# An antibody Fv against a Chloroflexota peptidase A2 domain protein

The target, a peptidase A2 domain-containing protein from Chloroflexota: MPNYDAERFDPPAPFAQLSLRHPINRQRTTNVFMLLDSGADATLIPRKALSSLELEVDASQVYELLAFDGTVSYAFPVQPDLIFLNRVFHGRYLVIEAEWGVFGRDILDFVPVVLNGPALTWHEFRQTS

The starting design, numbered sequentially along each chain: VH: EVQLLESGGDLIQPGGSLRLSCAASGVTISDHYMSWVRQAPGKGLEWVSIIYTSGSTTYADSVKGRFTISRDNSKNTLYLQMHSLRAEDTAVYYCARIYFFDNREVWGKGTTVTVSS VL: DIVMTQSPSFLSASVGDRVTITCRASQGIESILAWYQQKPGKAPKLLIQAASDLLSGVPSRFSGSGSGTEFTLTISSLQPEDFATYYCQQEYSSPDTFGQGTKVEIK

Predicted complex (target, then binder):
């Protein structure tokens, strides 16, 4: 079971590792870290994770990101494949200037997870019957 | 409910041209990777072409230079323009939405292209 | 291109039988493998993704396993509606490729 991350977060937070992939040539970058955040509408990708993939953002569109405290920032969309739990997600995500990304409800609504705060672990819920 | 409906399949002579259409309902096709997949009589499935959400396209080597995938977002319709048709292109052609996690892929019922002299 | 080879190509079975179909990839594809079911005159239907993940609405008698180069589809108790052709497919490397199919017929 993946552990919560206690080095970047106090208190510890559920933190996932995944790969990104160029959708056409399938070139992959690994060790992309994402906060599991059911409070976020959209999945946010750190620009650093995209640097080796030569993917272009859609600069013709800009999105406003509103933090809970009302702070505003801006992001451009990008369309990598996300490889998480051996599943390939084909979506449209937003690029941010941050060290790690955020898994939003656009992904989490389709991947049932169990957050076990007392154990500081999380895992995918898999119904066996 | 998402539905895909192909049309435009016909009997045509080698070297001819056809345009296949795929009318979509219940989904906005520009939000998904869309593809054409074909199946020759008595044979397995073969990917023909993909159009990505960005508008970028890819093709199987067997059709590259002869086939063009496109979409018209205002009509919510996917197209496959086929030129220089060969007997080997004889198949049922399916329009498909490439899956998104927890959404099943959606396939049309297919349209038949027969290339025969 | 990654070649996907299915075994057997044909399988004759009775209702209630346990059926196993194998799929071999010409190189490692991790678990980025799907299984499709196709009935005559119908479009293919996705059953399993990520080697073992059943899609919603797929009966629990279907299961998938494997990683790397060796994969299996198992039907624990074959039902009349399961007589069809089954295809494996990889999405690990471009282009996506299918196995040649396994036809499951009534004995």
């Amino acid at each position: 079971m993946p552990n919560y991350d206690a080095e970047r977060f106090d208190p510890p937070a559920p933190f996932a590792q995944l790969s990104l992939r160029h959708p056409i040539n399938r070139q992959r970058t690994t060790n992309v870290f994402m906060l599991l955040d059911s409070g976020a509408d959209a999945t946010l990708i750190p620009r650093k994770a995209l640097s080796s993939l030569e993917l272009e953002v859609d600069a013709s569109q800009v999105y406003e990101l509103l933090a809970f405290d009302g702070t505003v920032s801006y992001a451009f969309p990008v369309q990598p494949d996300l490889i998480f739990l051996n599943r390939v997600f084909h979506g449209r995500y937003l690029v941010i200037e941050a060290e790690w990304g955020v898994f939003g409800r656009d992904i989490l609504d389709f991947v049932p997870v169990v957050l076990n705060g007392p154990a500081l672990t999380w895992h995918e819920f898999r119904q066996t019957s | 409910e998402v539905q895909l409906l192909e049309s435009g399949g016909d009997l045509i002579q080698p070297g001819g041209s056809l345009r296949l259409s795929c009318a979509a309902s219940g989904v906005t096709i520009s939000d998904h990777y869309m593809s054409w997949v074909r199946q020759a009589p008595g044979k397995g499935l073969e990917w023909v072409s993909i159009i990505y959400t960005s508008g970028s396209t890819t093709y199987a080597d067997s059709v590259k230079g002869r086939f063009t995938i496109s979409r018209d977002n205002s009509k919510n319709t996917l197209y496959l323009q086929m030129h220089s048709l060969r007997a080997e292109d004889t198949a049922v052609y399916y329009c498909a939405r490439i899956y998104f996690f927890d959404n099943r892929e959606v396939w049309g019922k297919g349209t038949t292209v027969t290339v025969s002299s | 291109d990654i070649v996907m080879t299915q075994s057997p190509s044909f399988l004759s079975a009775s209702v209630g039988d346990r059926v196993t179909i194998t799929c071999r990839a010409s190189q490692g594809i991790e678990s980025i493998l799907a299984w499709y079911q196709q009935k005559p005159g119908k479009a293919p239907k996705l059953l399993i993704q990520a080697a073992s993940d059943l899609l919603s609405g797929v009966p629990s008698r279907f299961s998938g396993s494997g990683s790397g180069t060796e994969f299996t589809l198992t039907i624990s108790s074959l039902q009349p509606e399961d007589f069809a052709t089954y295809y494996c497919q990889q999405e690990y490397s471009s282009p996506d490729t299918f196995g040649q199919g396994t036809k499951v017929e009534i004995k």

All structures and binding effects here are model predictions, and experiments might show otherwise.

## The loops facing target P23 and N86

Binding was evaluated for VH Y33→N / VL A50→I, which was predicted to hurt it greatly. VH Y33 had rested on target P23 and H90, and VL A50 against target N86 and R87. The candidate found no reliable pose, so the lost ring, the added bulk or both could have been responsible.

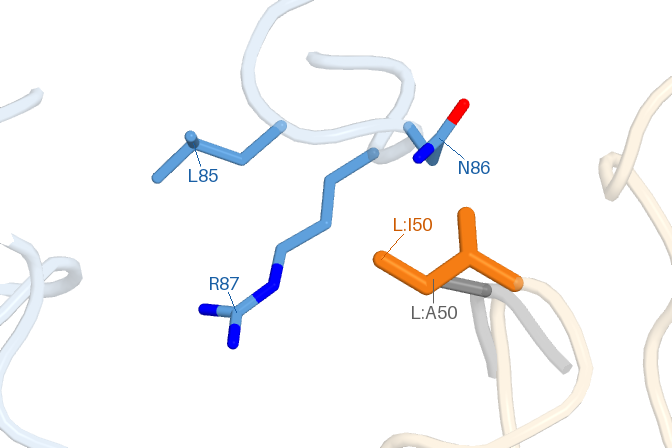
VL A50→I laid onto the earlier pose near target L85, N86 and R87, with the old side chain gray, the new orange and target residues blue. These views use one predicted model apiece and draw its polar contacts as dashes; a bond that most other predictions lack is treated as absent in the text.

Carrying VL E30→R / VL S31→D, the binder was predicted to bind far worse than the best design so far. VL E30 had formed a salt bridge with target R28, and VL S31 had touched target N86. No dependable pose emerged, though placing arginine opposite arginine plausibly turned attraction into repulsion.

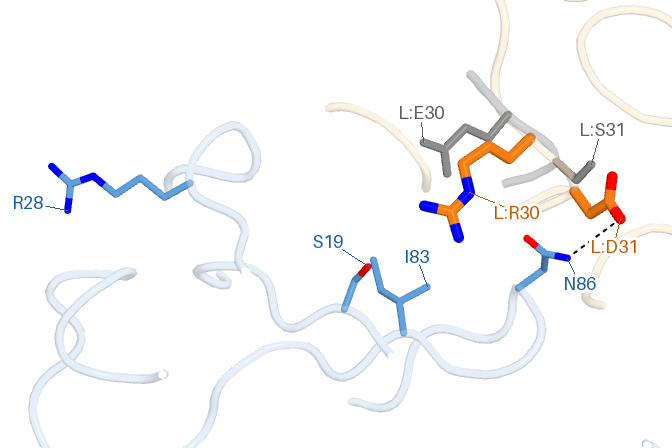
VL E30→R / VL S31→D near target S19, R28, I83 and N86.

## CDR-H3 and the acidic side chains of VL

What VH F100→Y / VH F101→M / VL S31→G / VL S94→Q did, in the model, was boost binding. VH F100 had only grazed target H90, whereas tyrosine lay against target H90 and G91 and hydrogen-bonded to the target R92 backbone. Flexible VH M101 kept phenylalanine's contact with target F110 and added target F89, G91, Y93, D106 and I107. VL G31 hydrogen-bonded through its backbone to target N86, and VL Q94 reached the target I24 backbone. All four changes were carried forward, their separate shares unknown.

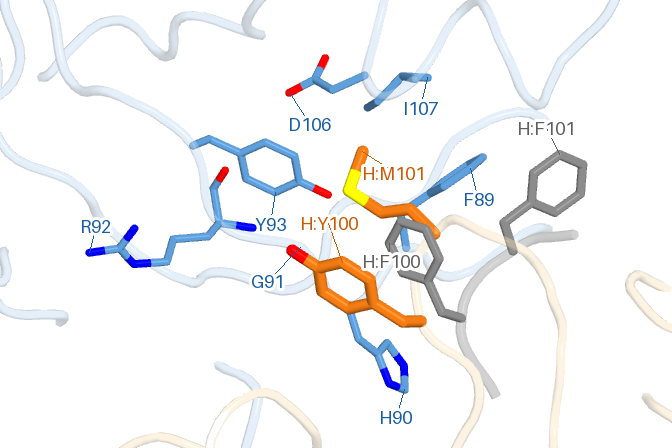
VH F100→Y / VH F101→M, the old binder laid onto the new pose, near target F89 to Y93, D106 and I107.

Versus the best design so far, VH Y52→L / VL E30→Y / VL D53→E / VL Y92→E was predicted to bind far worse. VH L52 still covered target P23 and I24. The salt bridge to target R28 passed from VL position 30 to 92, while VL position 53 switched partners from target R126 to R87. Several neighboring contacts disappeared, suggesting that replacement ion pairs did not guarantee an equivalent fit.

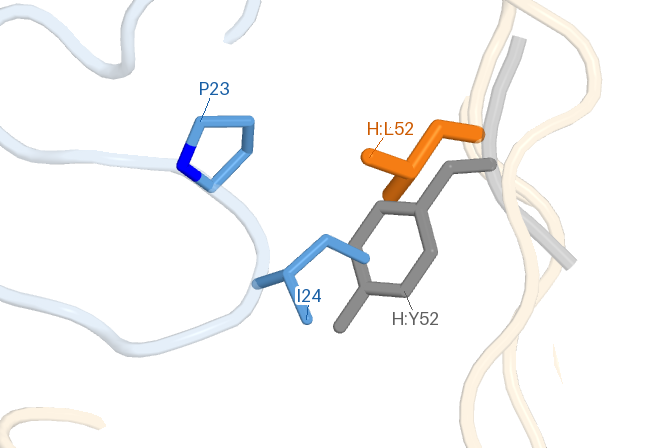
VH Y52→L beside target P23 and I24.

VL G31→A / VL E91→D likely disfavored complex formation, according to the model. Alanine touched target N86 without glycine's backbone hydrogen bond. The shorter VL D91 paired with target R21 and R26 but gave up glutamate's packing on target V88 and hydrogen bond to target H90. Reach may have mattered as well as charge.

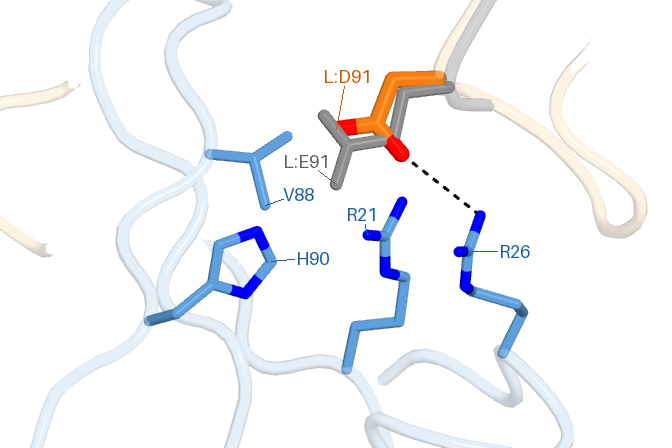
VL E91→D among target R21, R26, V88 and H90.

When VH Y99→G / VH D102→S / VH E105→D / VL S93→G was introduced, the predicted verdict was improvement. VH Y99's contacts with target V88 gave way to backbone hydrogen bonds from VH G99 and Y100 to target H90, against which VH I98 now packed. VL G93 gained a backbone hydrogen bond to target R26. VH position 102 left target F110, position 105 remained out of steady contact, and VH M101 lost some packing. The glycines may have let the main chain approach more closely. This candidate became the best design so far.

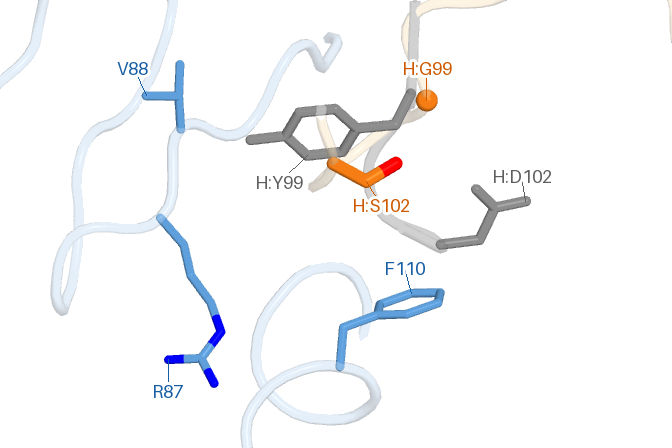
VH Y99→G / VH D102→S near target R87, V88 and F110.

## CDR-H2, CDR-L2 and the contacts with target R26

Binding was evaluated for VH Y33→N / VH S56→R / VL A50→V / VL G93→D, which was predicted to weaken it severely. The changes removed VH Y33's ring and its hydrogen bond to target D81, and enlarged small residues beside target I24, N86 and R26. The model could not place the binder confidently, as with the earlier pairing of VH N33 and a branched residue at VL position 50.

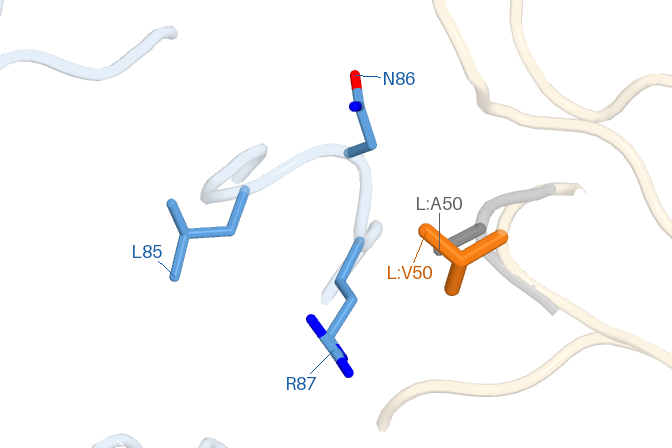
VL A50→V beside target L85, N86 and R87.

Carrying VH Y52→E / VH Y100→H / VL A50→E / VL D96→G, the binder was expected to bind much more weakly. VH Y100 had spread across target F89, H90, G91, D106 and F110, and VL D96 had paired with target R26. New negative charges also replaced uncharged contacts with target P23, I24 and N86. Without a credible pose, these liabilities could not be separated.

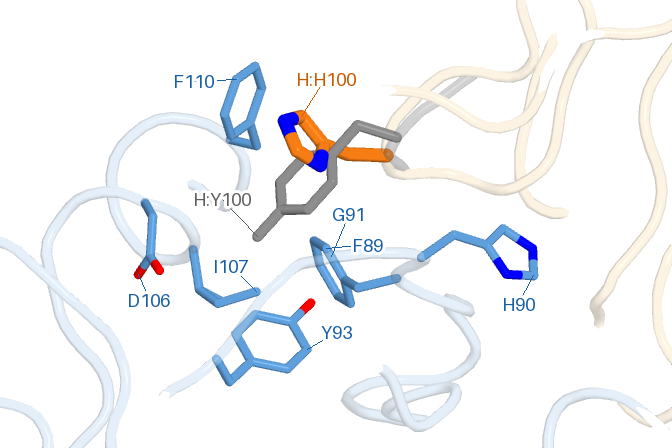
VH Y100→H near target F89, H90, Y93, D106 and F110.

What VL L54→V / VL G93→L did was leave predicted binding about as it was. VL position 54 had no lasting target contact either way. VL L93 lost the backbone hydrogen bond to target R26, so that bond appeared dispensable here. Neither change was kept.

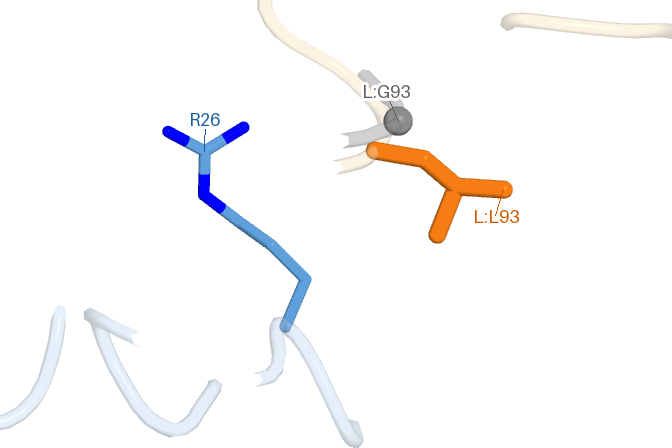
VL G93→L beside target R26.

Versus the best design so far, VH Y52→W / VL D96→H was computed to bind far worse. Tryptophan did not inherit tyrosine's packing on target P23 and I24, and histidine did not replace the salt bridge to target R26. The VH G99 bond to target H90 and the VL E91 salt bridge to target R21 also vanished, suggesting a disturbance that spread across the interface.

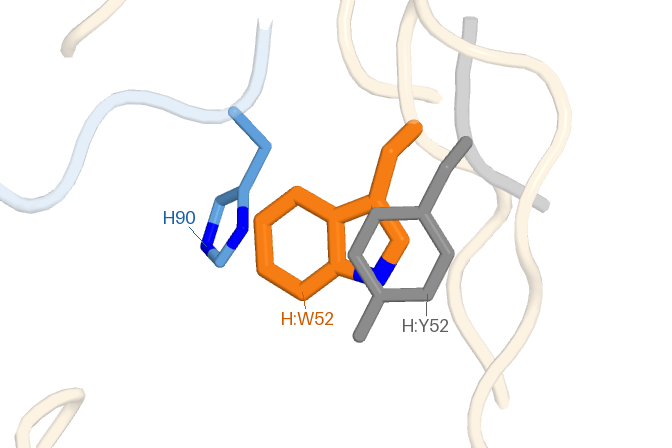
VH Y52→W, the old binder laid onto the new pose, with target H90.

## Around target V88 and H90

VH S102→G / VL A50→D / VL E91→S / VL Y92→F likely disfavored complex formation strongly, since the model ranked it far lower and found no trustworthy pose. VL E91 had linked target R21, R26, V88 and H90, and serine offered neither its charge nor its length. However, VL A50, beside target N86, had also changed again.

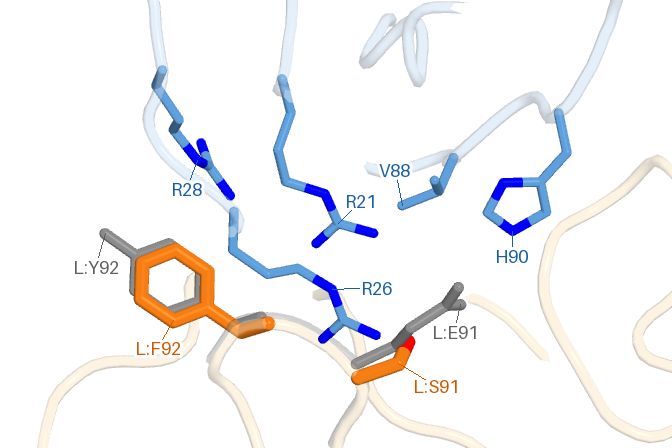
VL E91→S / VL Y92→F near target R21, R26, R28, V88 and H90.

When VH T53→A / VH Y100→L / VH S102→R / VL D96→N was introduced, the predicted verdict was essentially no change. VH L100 covered less than tyrosine but retained target F89, F110 and the backbone pairing with target H90. VL N96 held target R26 by a hydrogen bond in place of a salt bridge, while VH A53 lost the bond to target Q79. New packing by VH M101 on target R87 and VH R104 on target F110 may have compensated. The candidate was not adopted.

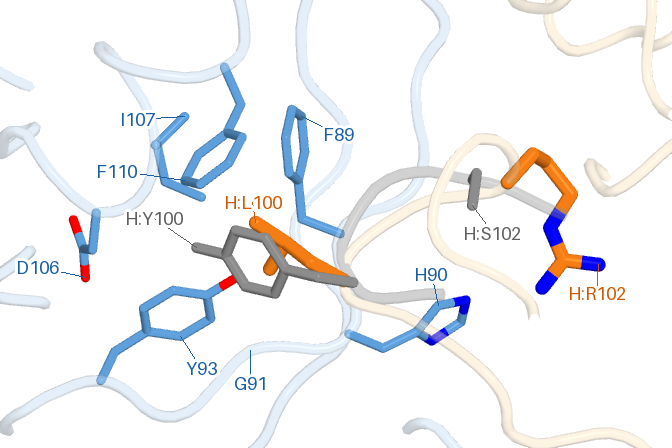
VH Y100→L / VH S102→R near target F89, H90, D106 and F110.

Binding was evaluated for VH G99→L / VL I32→K, which was predicted to hurt it badly. VH G99 had bonded to target H90, and VL I32 had nestled against target I83, N86 and V88. No convincing pose remained. Lysine seemed ill suited to that largely nonpolar patch near target arginines, though leucine may also have crowded CDR-H3.

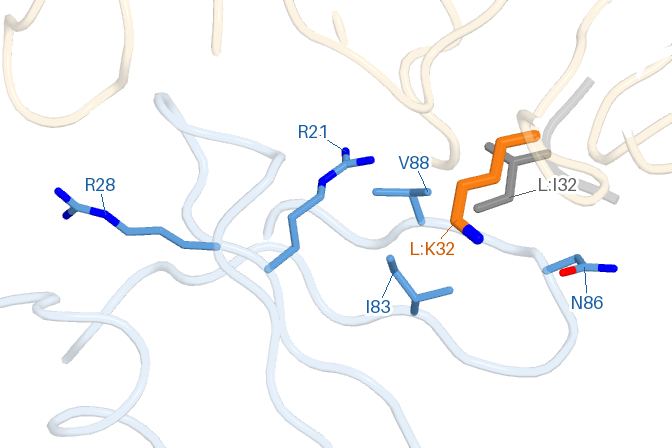
VL I32→K among target R21, R28, I83, N86 and V88.

## The VH surface from target I24 to F110

Carrying VH Y52→L / VH R104→F, the binder was predicted to bind better than the best design so far, and it took over that place. Leucine preserved the nonpolar contact with target P23 and I24. VH S56 settled onto target I24, VH M101 reached target R87, and VH Y100 added a backbone bond to target H90. VH position 104 made no steady target contact before or after, so the credit remained unclear. Still, VH L52 was evidently tolerable, which pointed to the VL changes in its earlier failure.

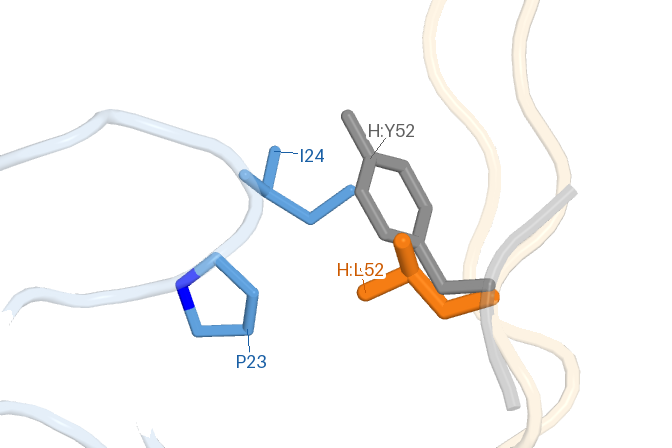
VH Y52→L against target P23 and I24.

What VH S56→F / VH G99→T / VH Y100→V / VL G31→L did was sharply reduce predicted binding. VH F56 still touched target I24, and the backbone bonds to target H90 survived. VH V100 lost target G91 and D106, but leucine had done so without a net penalty. VL L31 lost the backbone bond to target N86, and VL I32 and E91 slipped off target I83 and V88, perhaps because filling the glycine positions displaced VL.

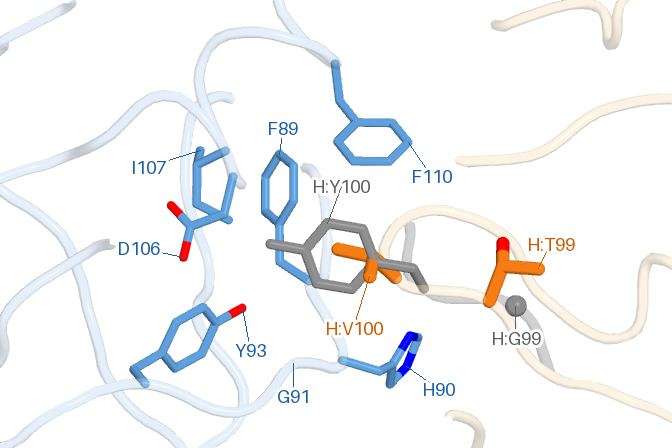
VH G99→T / VH Y100→V near target F89, H90, G91, D106 and F110.

Versus the best design so far, VH L52→Y / VH T58→V / VH M101→P / VL P95→H was predicted to bind about equally well and was not retained. VH Y52 and V58 both stayed on target I24, and VL position 95 still only brushed target R26. Proline kept target R87 and F89 but not F110. New backbone pairing between VH S102 and target V88 may have offset this and the contacts lost by VH Y33 and I98.

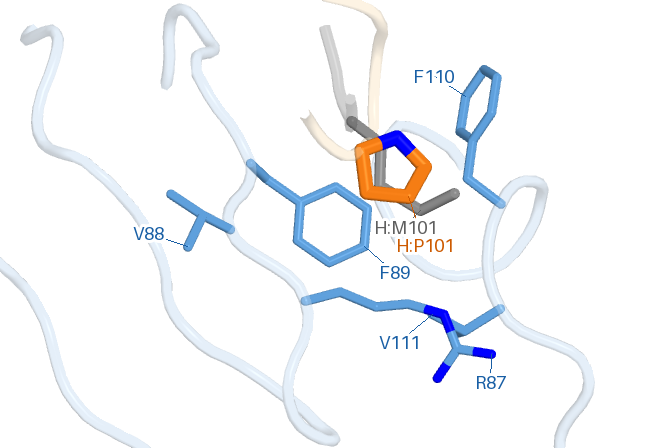
VH M101→P near target R87, V88, F89, F110 and V111.

VH Y33→K / VH T53→D / VL E30→D / VL D53→F likely disfavored complex formation in the prediction. VH K33 gained a salt bridge to target D81 but left target P23, and VL F53 exchanged the salt bridge to target R87 for packing. VH D53 and VL D30 preserved their bonds to target Q79 and R28. Some CDR-H3 backbone bonding to target H90 was lost, which the new ion pair apparently could not repay.

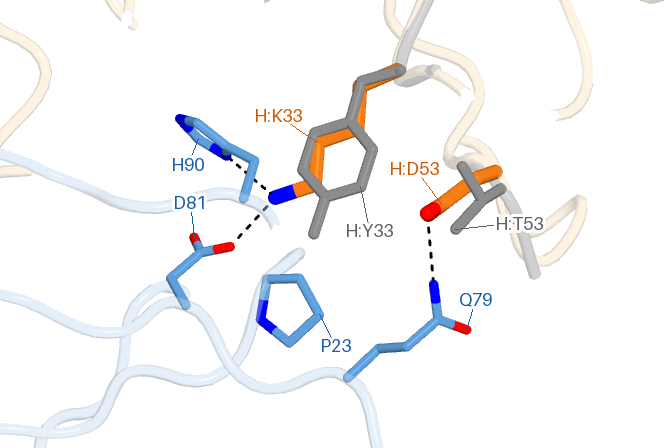
VH Y33→K / VH T53→D near target P23, Q79, D81 and H90.

## What the interface asked of a binder

The best design overall was predicted to bind far better than the start. It carried VH Y52→L / Y99→G / F100→Y / F101→M / D102→S / R104→F / E105→D and VL S31→G / S93→G / S94→Q.

Its sequences: VH: EVQLLESGGDLIQPGGSLRLSCAASGVTISDHYMSWVRQAPGKGLEWVSIILTSGSTTYADSVKGRFTISRDNSKNTLYLQMHSLRAEDTAVYYCARIGYMSNFDVWGKGTTVTVSS VL: DIVMTQSPSFLSASVGDRVTITCRASQGIEGILAWYQQKPGKAPKLLIQAASDLLSGVPSRFSGSGSGTEFTLTISSLQPEDFATYYCQQEYGQPDTFGQGTKVEIK

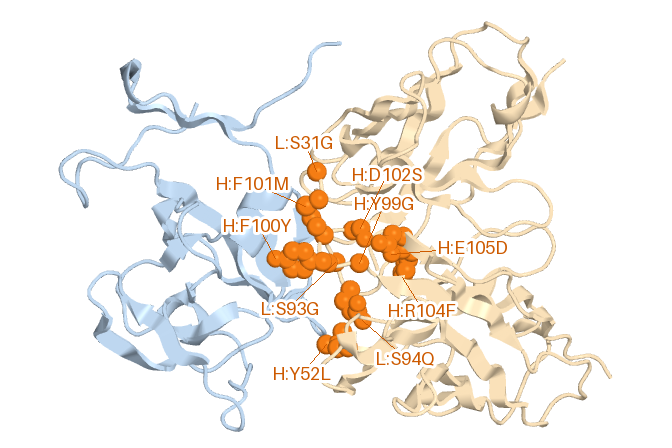
The whole final complex, with the target pale blue, the binder pale orange and side chains differing from the start as orange spheres.

Because changes always came in groups, the preferences at single positions remained inferences. The predictions favored CDR-H3 backbone bonding to target H90, with glycine at VH 99 and tyrosine and methionine at VH 100 and 101 covering target F89 and F110. Leucine at 100 and proline at 101 were each tolerated. Around target P23 and I24, they favored tyrosine at VH 33 and leucine or tyrosine at VH 52.

On VL, they favored acids facing the target's arginines: VL E91 for R21, VL E30 for R28, VL D53 for R87 and VL D96 for R26, although asparagine could serve at 96. Near target N86 and V88, they favored small VL G31 and A50 alongside nonpolar VL I32.

The changes to avoid were those seen only in candidates predicted to bind worse: replacing VH Y33, enlarging VL G31 or A50, shortening VL E91, placing positive charge at VL 30 or 32, and putting tryptophan or glutamate at VH 52.